A binder for this site on the SH3b domain-containing protein from Alphaproteobacteria has to deal with mixed chemistry: a loop bearing adjacent aspartates, a patch of aromatic and aliphatic side chains, and flanking arginines. Covering the greasy parts means also finding partners for nearby charges that lose their water. The binder here was an antibody Fv.

Target sequence: MRRLFATLLAVITLAPQTGHATADGPDAWRVTGVASDDVLNVRVGPGTAYFVIDALPHDARGVQMDICVPTVTRDQYFALGPADQAALNAYTPWCLVEWQGVQRGWVNRRFLTEDMD

Starting Fv: VH: EVQLQESGPSLVKPSQTLSLTCSVTGDSIENARWSWIRKFPGNKLEYMGYIFYDEDIYYHPSLKSRISITRDTSKNQYYLQLNSVTTEDTATYYCARGLLSYWGQGTSVTVSS VL: DIVLTQSPATLSVTPGDSVSLSCRASQSVYSSLHWYQQKSHESPRLLIKYASDRHSGIPSRFSGSGSGTDFTLSINSVETEDFGMYFCQQNSRSPYTFGGGTKLEIK

The predicted pose of the binder on its target:
Amino acid sequence: MRRLFATLLAVITLAPQTGHATADGPDAWRVTGVASDDVLNVRVGPGTAYFVIDALPHDARGVQMDICVPTVTRDQYFALGPADQAALNAYTPWCLVEWQGVQRGWVNRRFLTEDMD
Amino acid sequence: EVQLQESGPSLVKPSQTLSLTCSVTGDSIENARWSWIRKFPGNKLEYMGYIFYDEDIYYHPSLKSRISITRDTSKNQYYLQLNSVTTEDTATYYCARGLLSYWGQGTSVTVSS
Amino acid sequence: DIVLTQSPATLSVTPGDSVSLSCRASQSVYSSLHWYQQKSHESPRLLIKYASDRHSGIPSRFSGSGSGTDFTLSINSVETEDFGMYFCQQNSRSPYTFGGGTKLEIK
Repeated sequence: MRRLFATLLAVITLAPQTGHATADGPDAWRVTGVASDDVLNVRVGPGTAYFVIDALPHDARGVQMDICVPTVTRDQYFALGPADQAALNAYTPWCLVEWQGVQRGWVNRRFLTEDMD
Repeated sequence: EVQLQESGPSLVKPSQTLSLTCSVTGDSIENARWSWIRKFPGNKLEYMGYIFYDEDIYYHPSLKSRISITRDTSKNQYYLQLNSVTTEDTATYYCARGLLSYWGQGTSVTVSS
Repeated sequence: DIVLTQSPATLSVTPGDSVSLSCRASQSVYSSLHWYQQKSHESPRLLIKYASDRHSGIPSRFSGSGSGTDFTLSINSVETEDFGMYFCQQNSRSPYTFGGGTKLEIK
């Protein structure tokens, strides 16, 4: 069993396959939780206050995550007390993504899942 | 097939709260974006806001101090609450899903003394 | 606020004509611009999403093009059921706004 958000820390949240600008195998992530009549908004920054510049299709595959925020190092995470670990884990992560070899912008992490096929 | 239906009062007095319900059939409201739009006399459309999960909510800035969009997944309904209405809030109100791909029939609301 | 200016305000055509409807944004909305049709006594219907992506079930005579500030909805060989109001809408920047509409009417 994974211990905690430390596995969510940028290393683990990077998924088993950290993306490069060039695809070098099966894609790591896909869009989920978006109805077929909608899209995943891509924004200029990590949050809904940042305006939309692009969109990913509801069923986009081959999404690569570069970095998600908020983030801390593993050592920083385990130096936090339990209440601060819980507070950190309660923030909604936003991730800078690439798709089709192009950096697109920031998406809400809730809408990304591992691309298992 | 997804269907949306607005319901609520057709007449509201100034300074009161307008409360509308969007009832959804044919799909769950849990995993989609749900919007309110209104059409003023003169055919001007305004995007009032949406709710998409509890983490992705948008309100029109001019309405932000008096609007609330909420949902009840157990009833498969979502709601518009607009406080402190004036005659300028007289419009036809629509609920919509997704990228405004499904619309309700609209409900006419008049704000008048 | 991003103003979407639609032109012409009214377009009178004969069925079978091909037409283009313009939507111009006061600043870039990238490709986050969508087109809707509203016929008399009906709710709006989504036609084109993200400038050029035809929505499911929309006839191929409808197409969209453009990015940034200048967008076009094209209707090849207008049919009698196509008459009505056409609106563009942007959801790039708050507040999300609609255009004033173009009325497509029979000549």

Every structure and effect below came from a computational prediction, and none was confirmed by experiment. Numbering runs sequentially along each chain, with H: and L: marking the heavy and light chains and target residues left unprefixed. Each variant was built on the best design so far, the reference, and compared with it.

The variant with H:Y53N, L:S32V and L:R93K was predicted to bind better than the starting design. L:Val32 in CDR-L1 lay against Val52 and Ile53, whereas serine had only grazed Val52, a plausible gain in hydrophobic burial. H:Asn53 in CDR-H2 stayed beside Arg110 but gave up the tyrosine's contact with Phe111 and its hydrogen bond to the Gly33 backbone. L:Lys93 in CDR-L3 touched Phe51 as arginine had. No single mutation could be credited, and all three entered the reference.

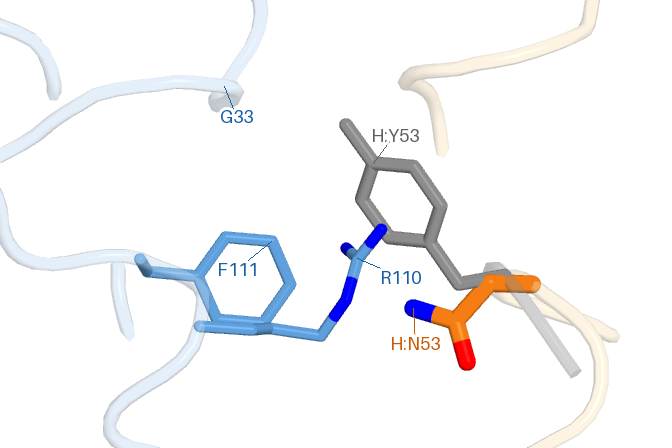
H:Y53N near Gly33, Arg110 and Phe111, with the old side chain in gray, the new one in orange and target residues in blue. Throughout, dashed lines are the polar contacts of just the one model drawn; only those that persist from model to model count as bonds in the text.

L:H55F with L:S92L was predicted to be strongly detrimental to binding. The variant could not be placed reliably on the target. In the reference, L:His55 of CDR-L2 touched Asp37, while L:Ser92 of CDR-L3 bonded to the Val52 backbone through both its main chain and its hydroxyl. Leucine has no such hydroxyl, making it a reasonable suspect.

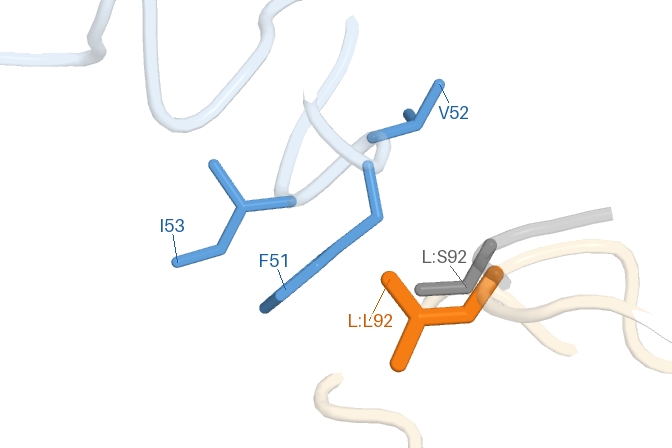
L:S92L beside Phe51, Val52 and Ile53.

L:Y30D against the reference came out far weaker in predicted binding. The CDR-L1 tyrosine had rested on Phe51 and Ile53, and with aspartate no dependable complex emerged. A short carboxylate presumably could not cover that nonpolar surface as the ring had.

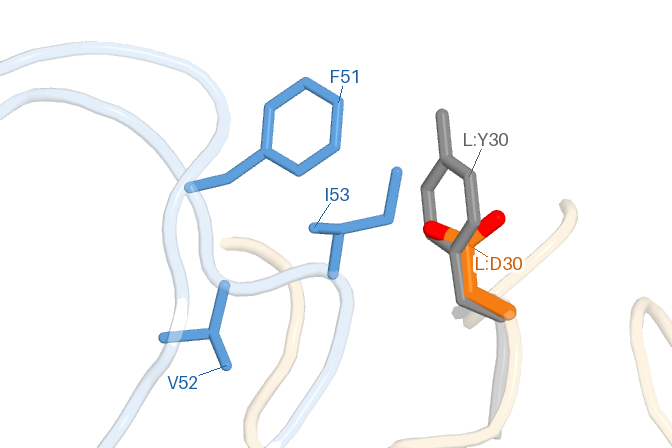
L:Y30D beside Phe51, Val52 and Ile53.

The H:F52N and H:G98N variant showed essentially no change in predicted affinity. H:Asn52 in CDR-H2 lost the phenylalanine's contact with Phe111. In CDR-H3, where glycine had been marginal, H:Asn98 hydrogen-bonded to Asp37 and also touched Asp38. A loss and a gain may have cancelled, and the reference stayed as it was.

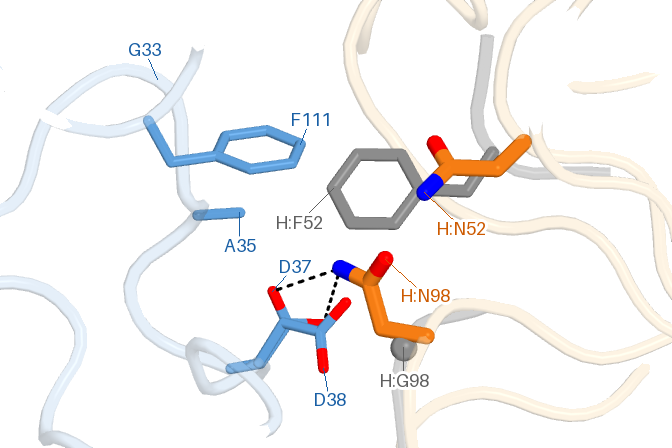
H:G98N and H:F52N with Asp37, Asp38 and Phe111.

Between the reference and the variant carrying H:R33N, H:N53Y and H:S101Y, the better predicted binder was the reference, by a wide margin. In CDR-H1, H:Asn33 still hydrogen-bonded to Asp38, but the arginine's salt bridge was gone. In CDR-H3, H:Tyr101 leaned on Asp37 and Asp38 without the serine's hydrogen bond to Asp37. H:Tyr53 recovered Phe111. Poorer pairing with the aspartates was a likely cost, though the mutations were not separated.

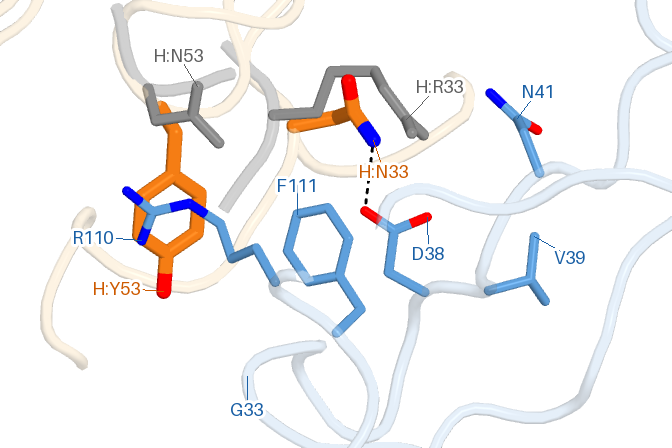
H:R33N and H:N53Y with Asp38, Arg110 and Phe111.

With H:R97H and L:H55F, the Fv was a better predicted binder than the reference. At CDR-H3 position 97, a salt bridge to Asp37 became a histidine hydrogen bond, while L:Phe55 only brushed that aspartate. H:Leu99 gained a main-chain hydrogen bond with Asp37 and H:Arg33 gained one to Asp38, although H:Leu99 lost its packing against Asp38 and Val39, and H:Ser101 its bond to Asp37. The acidic loop may have settled more favorably against the antibody backbone. Both mutations were kept, and the tolerance of L:H55F here pointed to L:S92L as the earlier problem.

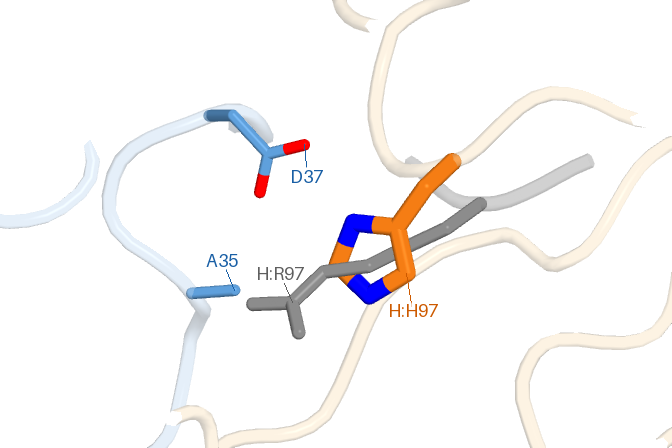
H:R97H near Ala35 and Asp37.

H:H97I was expected to be detrimental relative to the new reference. Isoleucine made no consistent contact with the target, and the main-chain bond between H:Leu99 and Asp37 vanished as well. New contacts with Val34 and Thr92 elsewhere did not compensate. The Asp37 carboxylate apparently needed a polar partner here.

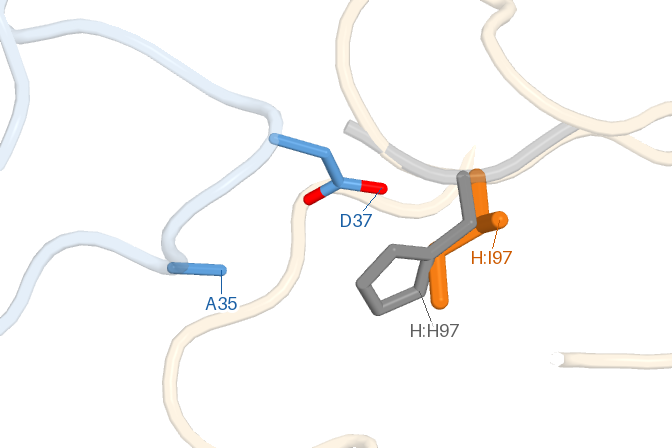
H:H97I near Ala35 and Asp37.

Set against the reference, L:Y50I gave stronger predicted binding. The CDR-L2 tyrosine had covered Val39 and Ala55. Isoleucine kept only Ala55, but H:Leu99 and the framework residue L:Lys49 now reached Val39. The smaller side chain probably let its neighbors close in on that valine, and it was carried forward.

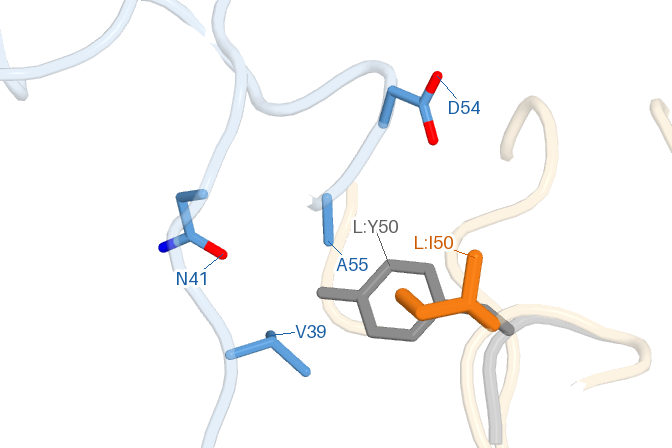
L:Y50I among Val39, Asn41, Asp54 and Ala55.

H:R33L plus H:G98E brought a large loss in predicted affinity. No trustworthy binding mode was found. Leucine could not replace the salt bridge from H:Arg33 to Asp38, and glutamate introduced a negative charge where glycine had skirted Asp37 and Asp38. Either change could have spoiled the electrostatic match.

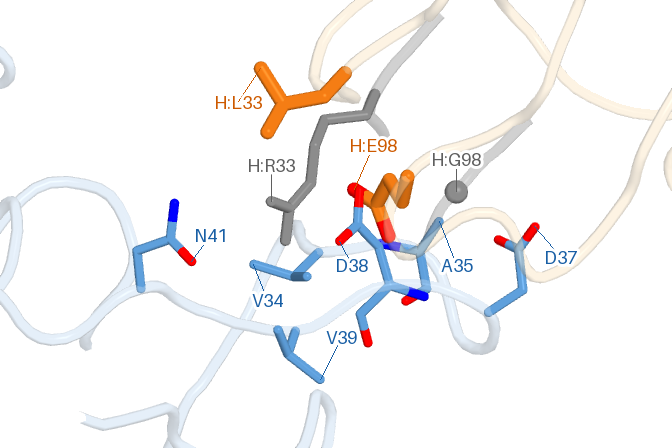
H:R33L and H:G98E, laid onto the earlier design's pose, near Asp37, Asp38 and Val39.

Given the reference and the variant with H:H97R, H:L99I and L:K93R, the prediction favored the reference. H:Arg97 restored the Asp37 salt bridge, and L:Arg93 still touched Phe51. H:Ile99 contacted Asp38 and Val39 but lacked the leucine's main-chain bond with Asp37. Meanwhile H:Asn31 in CDR-H1 lost its hold on Gly33, Ala35 and Phe111. The regained ion pair seemed not to offset the lost backbone bonds.

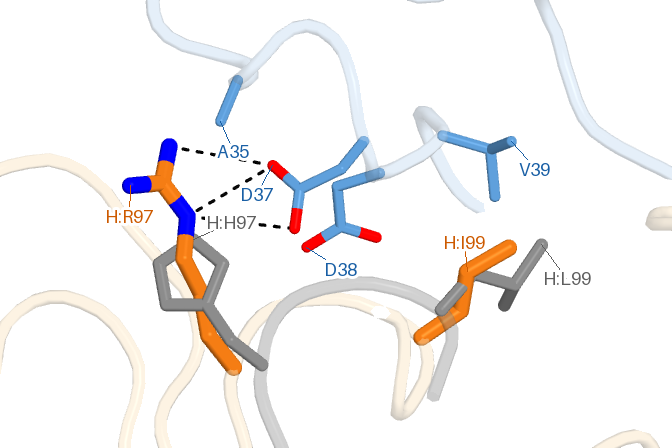
H:L99I and H:H97R with Asp37, Asp38 and Val39.

The L:Y30K and L:K93L variant was modelled as a far worse binder than the reference. L:Lys30 touched Ile53 and Asp54 but left Phe51, which the tyrosine had covered. L:Leu93 kept the lysine's contact with Phe51. Losing the ring was the most visible defect, though either mutation could have contributed.

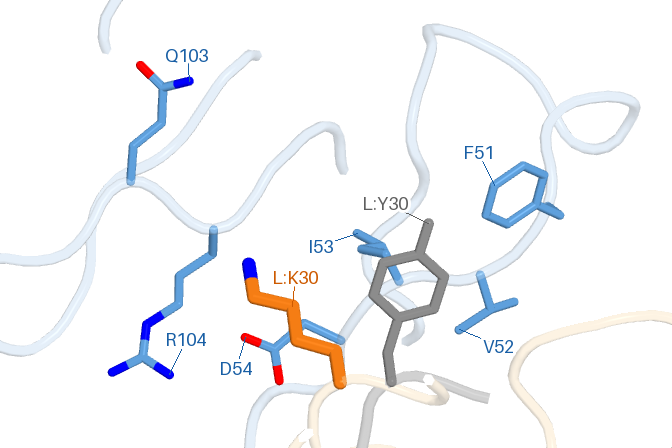
L:Y30K near Phe51, Ile53 and Asp54.

Together, H:R33P, H:S101R and H:Y102K were predicted to harm binding severely. The resulting complex was too uncertain to read. Proline removed both the charge and the backbone NH of H:Arg33, the partner of Asp38. The other mutations replaced CDR-H3 residues that had lain against Asp37, with the serine also bonding to its backbone. Adding positive charges near the acidic loop was evidently no rescue.

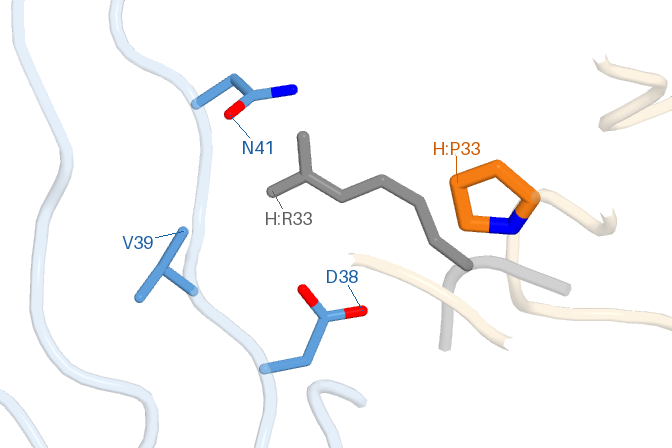
H:R33P beside Asp38, Val39 and Asn41.

Compared with the reference, H:L99Q, H:Y102P and L:Y30K together were far weaker in the prediction. The model gave no credible docked arrangement. The replaced side chains had touched Val39, Asp37 and the Phe51/Ile53 patch, respectively, and proline may also have distorted CDR-H3. Blame could not be assigned among them.

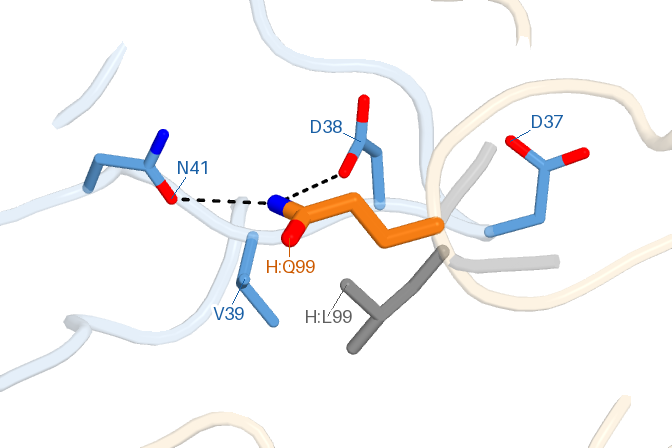
H:L99Q near Asp37, Asp38 and Val39.

L:Y30K alone produced a loss in predicted affinity. Lysine kept contact with Ile53 but not Phe51, so its aliphatic stem seemed only a partial substitute for the ring, though a better one than aspartate. The drop was smaller than in either combination containing it, suggesting that L:K93L had added a cost that its contacts did not explain.

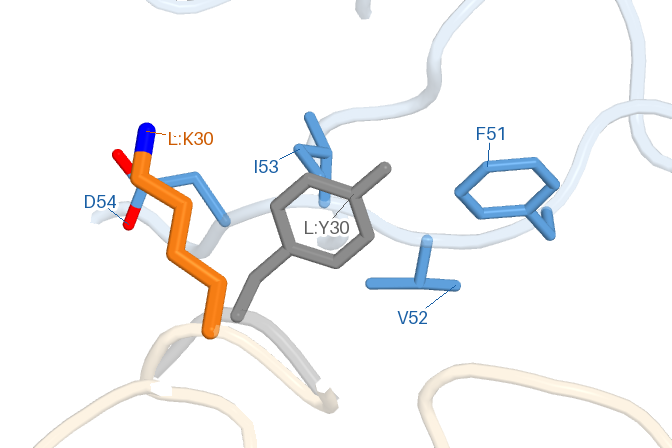
L:Y30K on its own beside Phe51, Val52 and Ile53.

Of the reference and the variant with H:S101A, L:V32S and L:S92T, the reference was expected to bind better. H:Ala101 still touched Asp37 but could not hydrogen-bond to its backbone. L:Ser32 merely skimmed Val52, where valine had spanned Val52, Ile53 and Asp54. L:Thr92 preserved the serine's bonds to Val52, so the other two mutations offered the more obvious explanations.

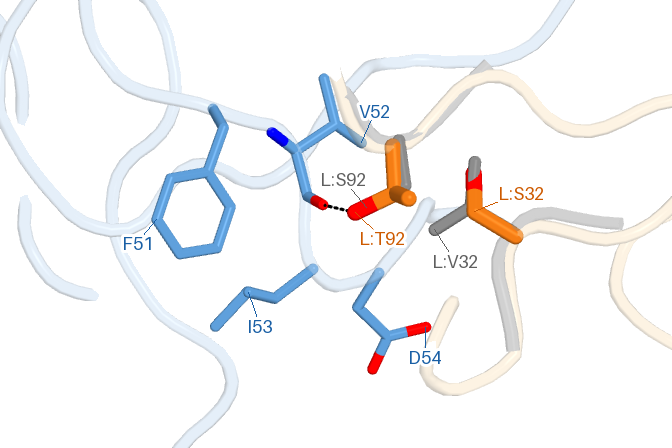
L:S92T and L:V32S with Val52, Ile53 and Asp54.

Combining H:H97R, L:S92Y and L:K93R gave a much worse predicted binder than the reference. Its position on the target was unresolved. Both arginines had been present in variants that docked, which cast suspicion on L:Tyr92. Like leucine before it, tyrosine was probably too bulky for the serine's close approach to the Val52 backbone.

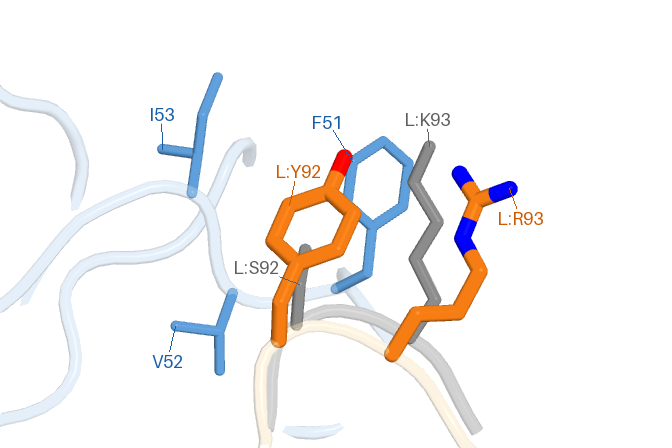
L:S92Y and L:K93R near Phe51, Val52 and Ile53.

H:S101I with L:S92T was computed to be detrimental to binding. Threonine again kept the Val52 bonds. Isoleucine touched Asp37 without the serine's hydrogen bond to its backbone, while H:Leu99 lost Val39 and L:Phe55 lost Asp37. The missing hydroxyl at H:101 was a plausible cause, but both variants containing L:S92T fell behind, so threonine could not be cleared.

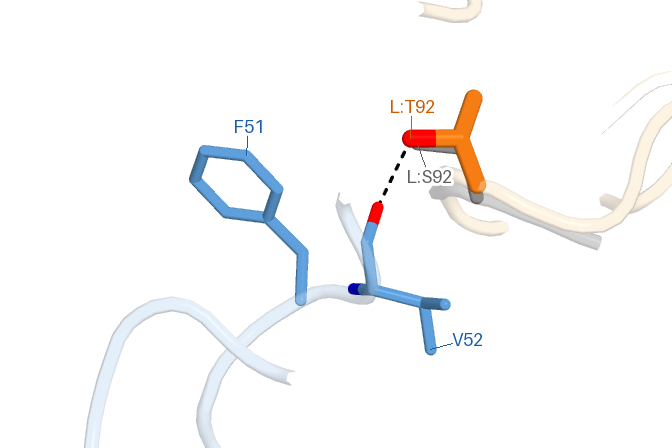
L:S92T beside Phe51 and Val52.

The best design overall was therefore the reference established by L:Y50I, which also carried H:Y53N, H:R97H, L:S32V, L:H55F and L:R93K. It had a confidently modelled interface and was predicted to bind far better than the start.

Final Fv: VH: EVQLQESGPSLVKPSQTLSLTCSVTGDSIENARWSWIRKFPGNKLEYMGYIFNDEDIYYHPSLKSRISITRDTSKNQYYLQLNSVTTEDTATYYCAHGLLSYWGQGTSVTVSS VL: DIVLTQSPATLSVTPGDSVSLSCRASQSVYSVLHWYQQKSHESPRLLIKIASDRFSGIPSRFSGSGSGTDFTLSINSVETEDFGMYFCQQNSKSPYTFGGGTKLEIK

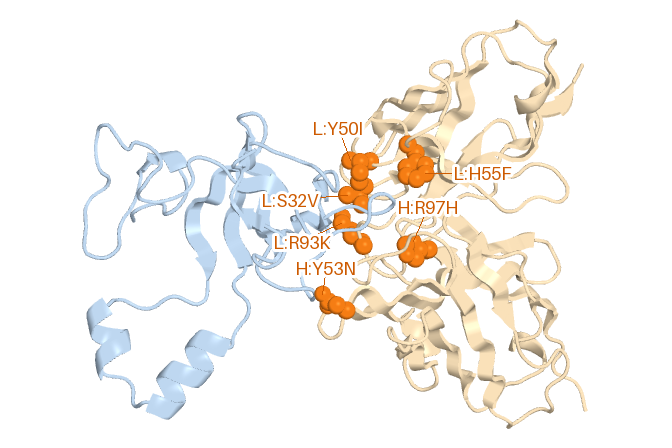
The final complex, with the target in pale blue, the binder in pale orange and side chains that differ from the start as orange spheres.

At the acidic loop, the predictions favored well-placed hydrogen bonds over simply adding positive charge. H:Arg33 supplied the salt bridge to Asp38, and every variant replacing it fared far worse, although always alongside other mutations. Asp37 was best served by histidine at H:97, the main chain of H:Leu99 and a small hydroxyl at H:101, with H:Tyr102 alongside. At the edges, H:Asn31 bonded to the Gly33 and Ala35 backbone, and H:Asp56 paired with Arg43.

Around Phe51, Val52 and Ile53, the predictions favored an aromatic ring at L:30, a compact hydrophobe such as valine at L:32, and serine at L:92 to meet the exposed backbone. Near Val39 and Ala55, isoleucine at L:50 was preferred to tyrosine. Single mutations argued against charged residues at L:30 and a nonpolar one at H:97. Combinations argued, less directly, against bulk at L:92, losing the charge at H:33 or the hydroxyl at H:101, and placing a carboxylate beside the target's aspartates.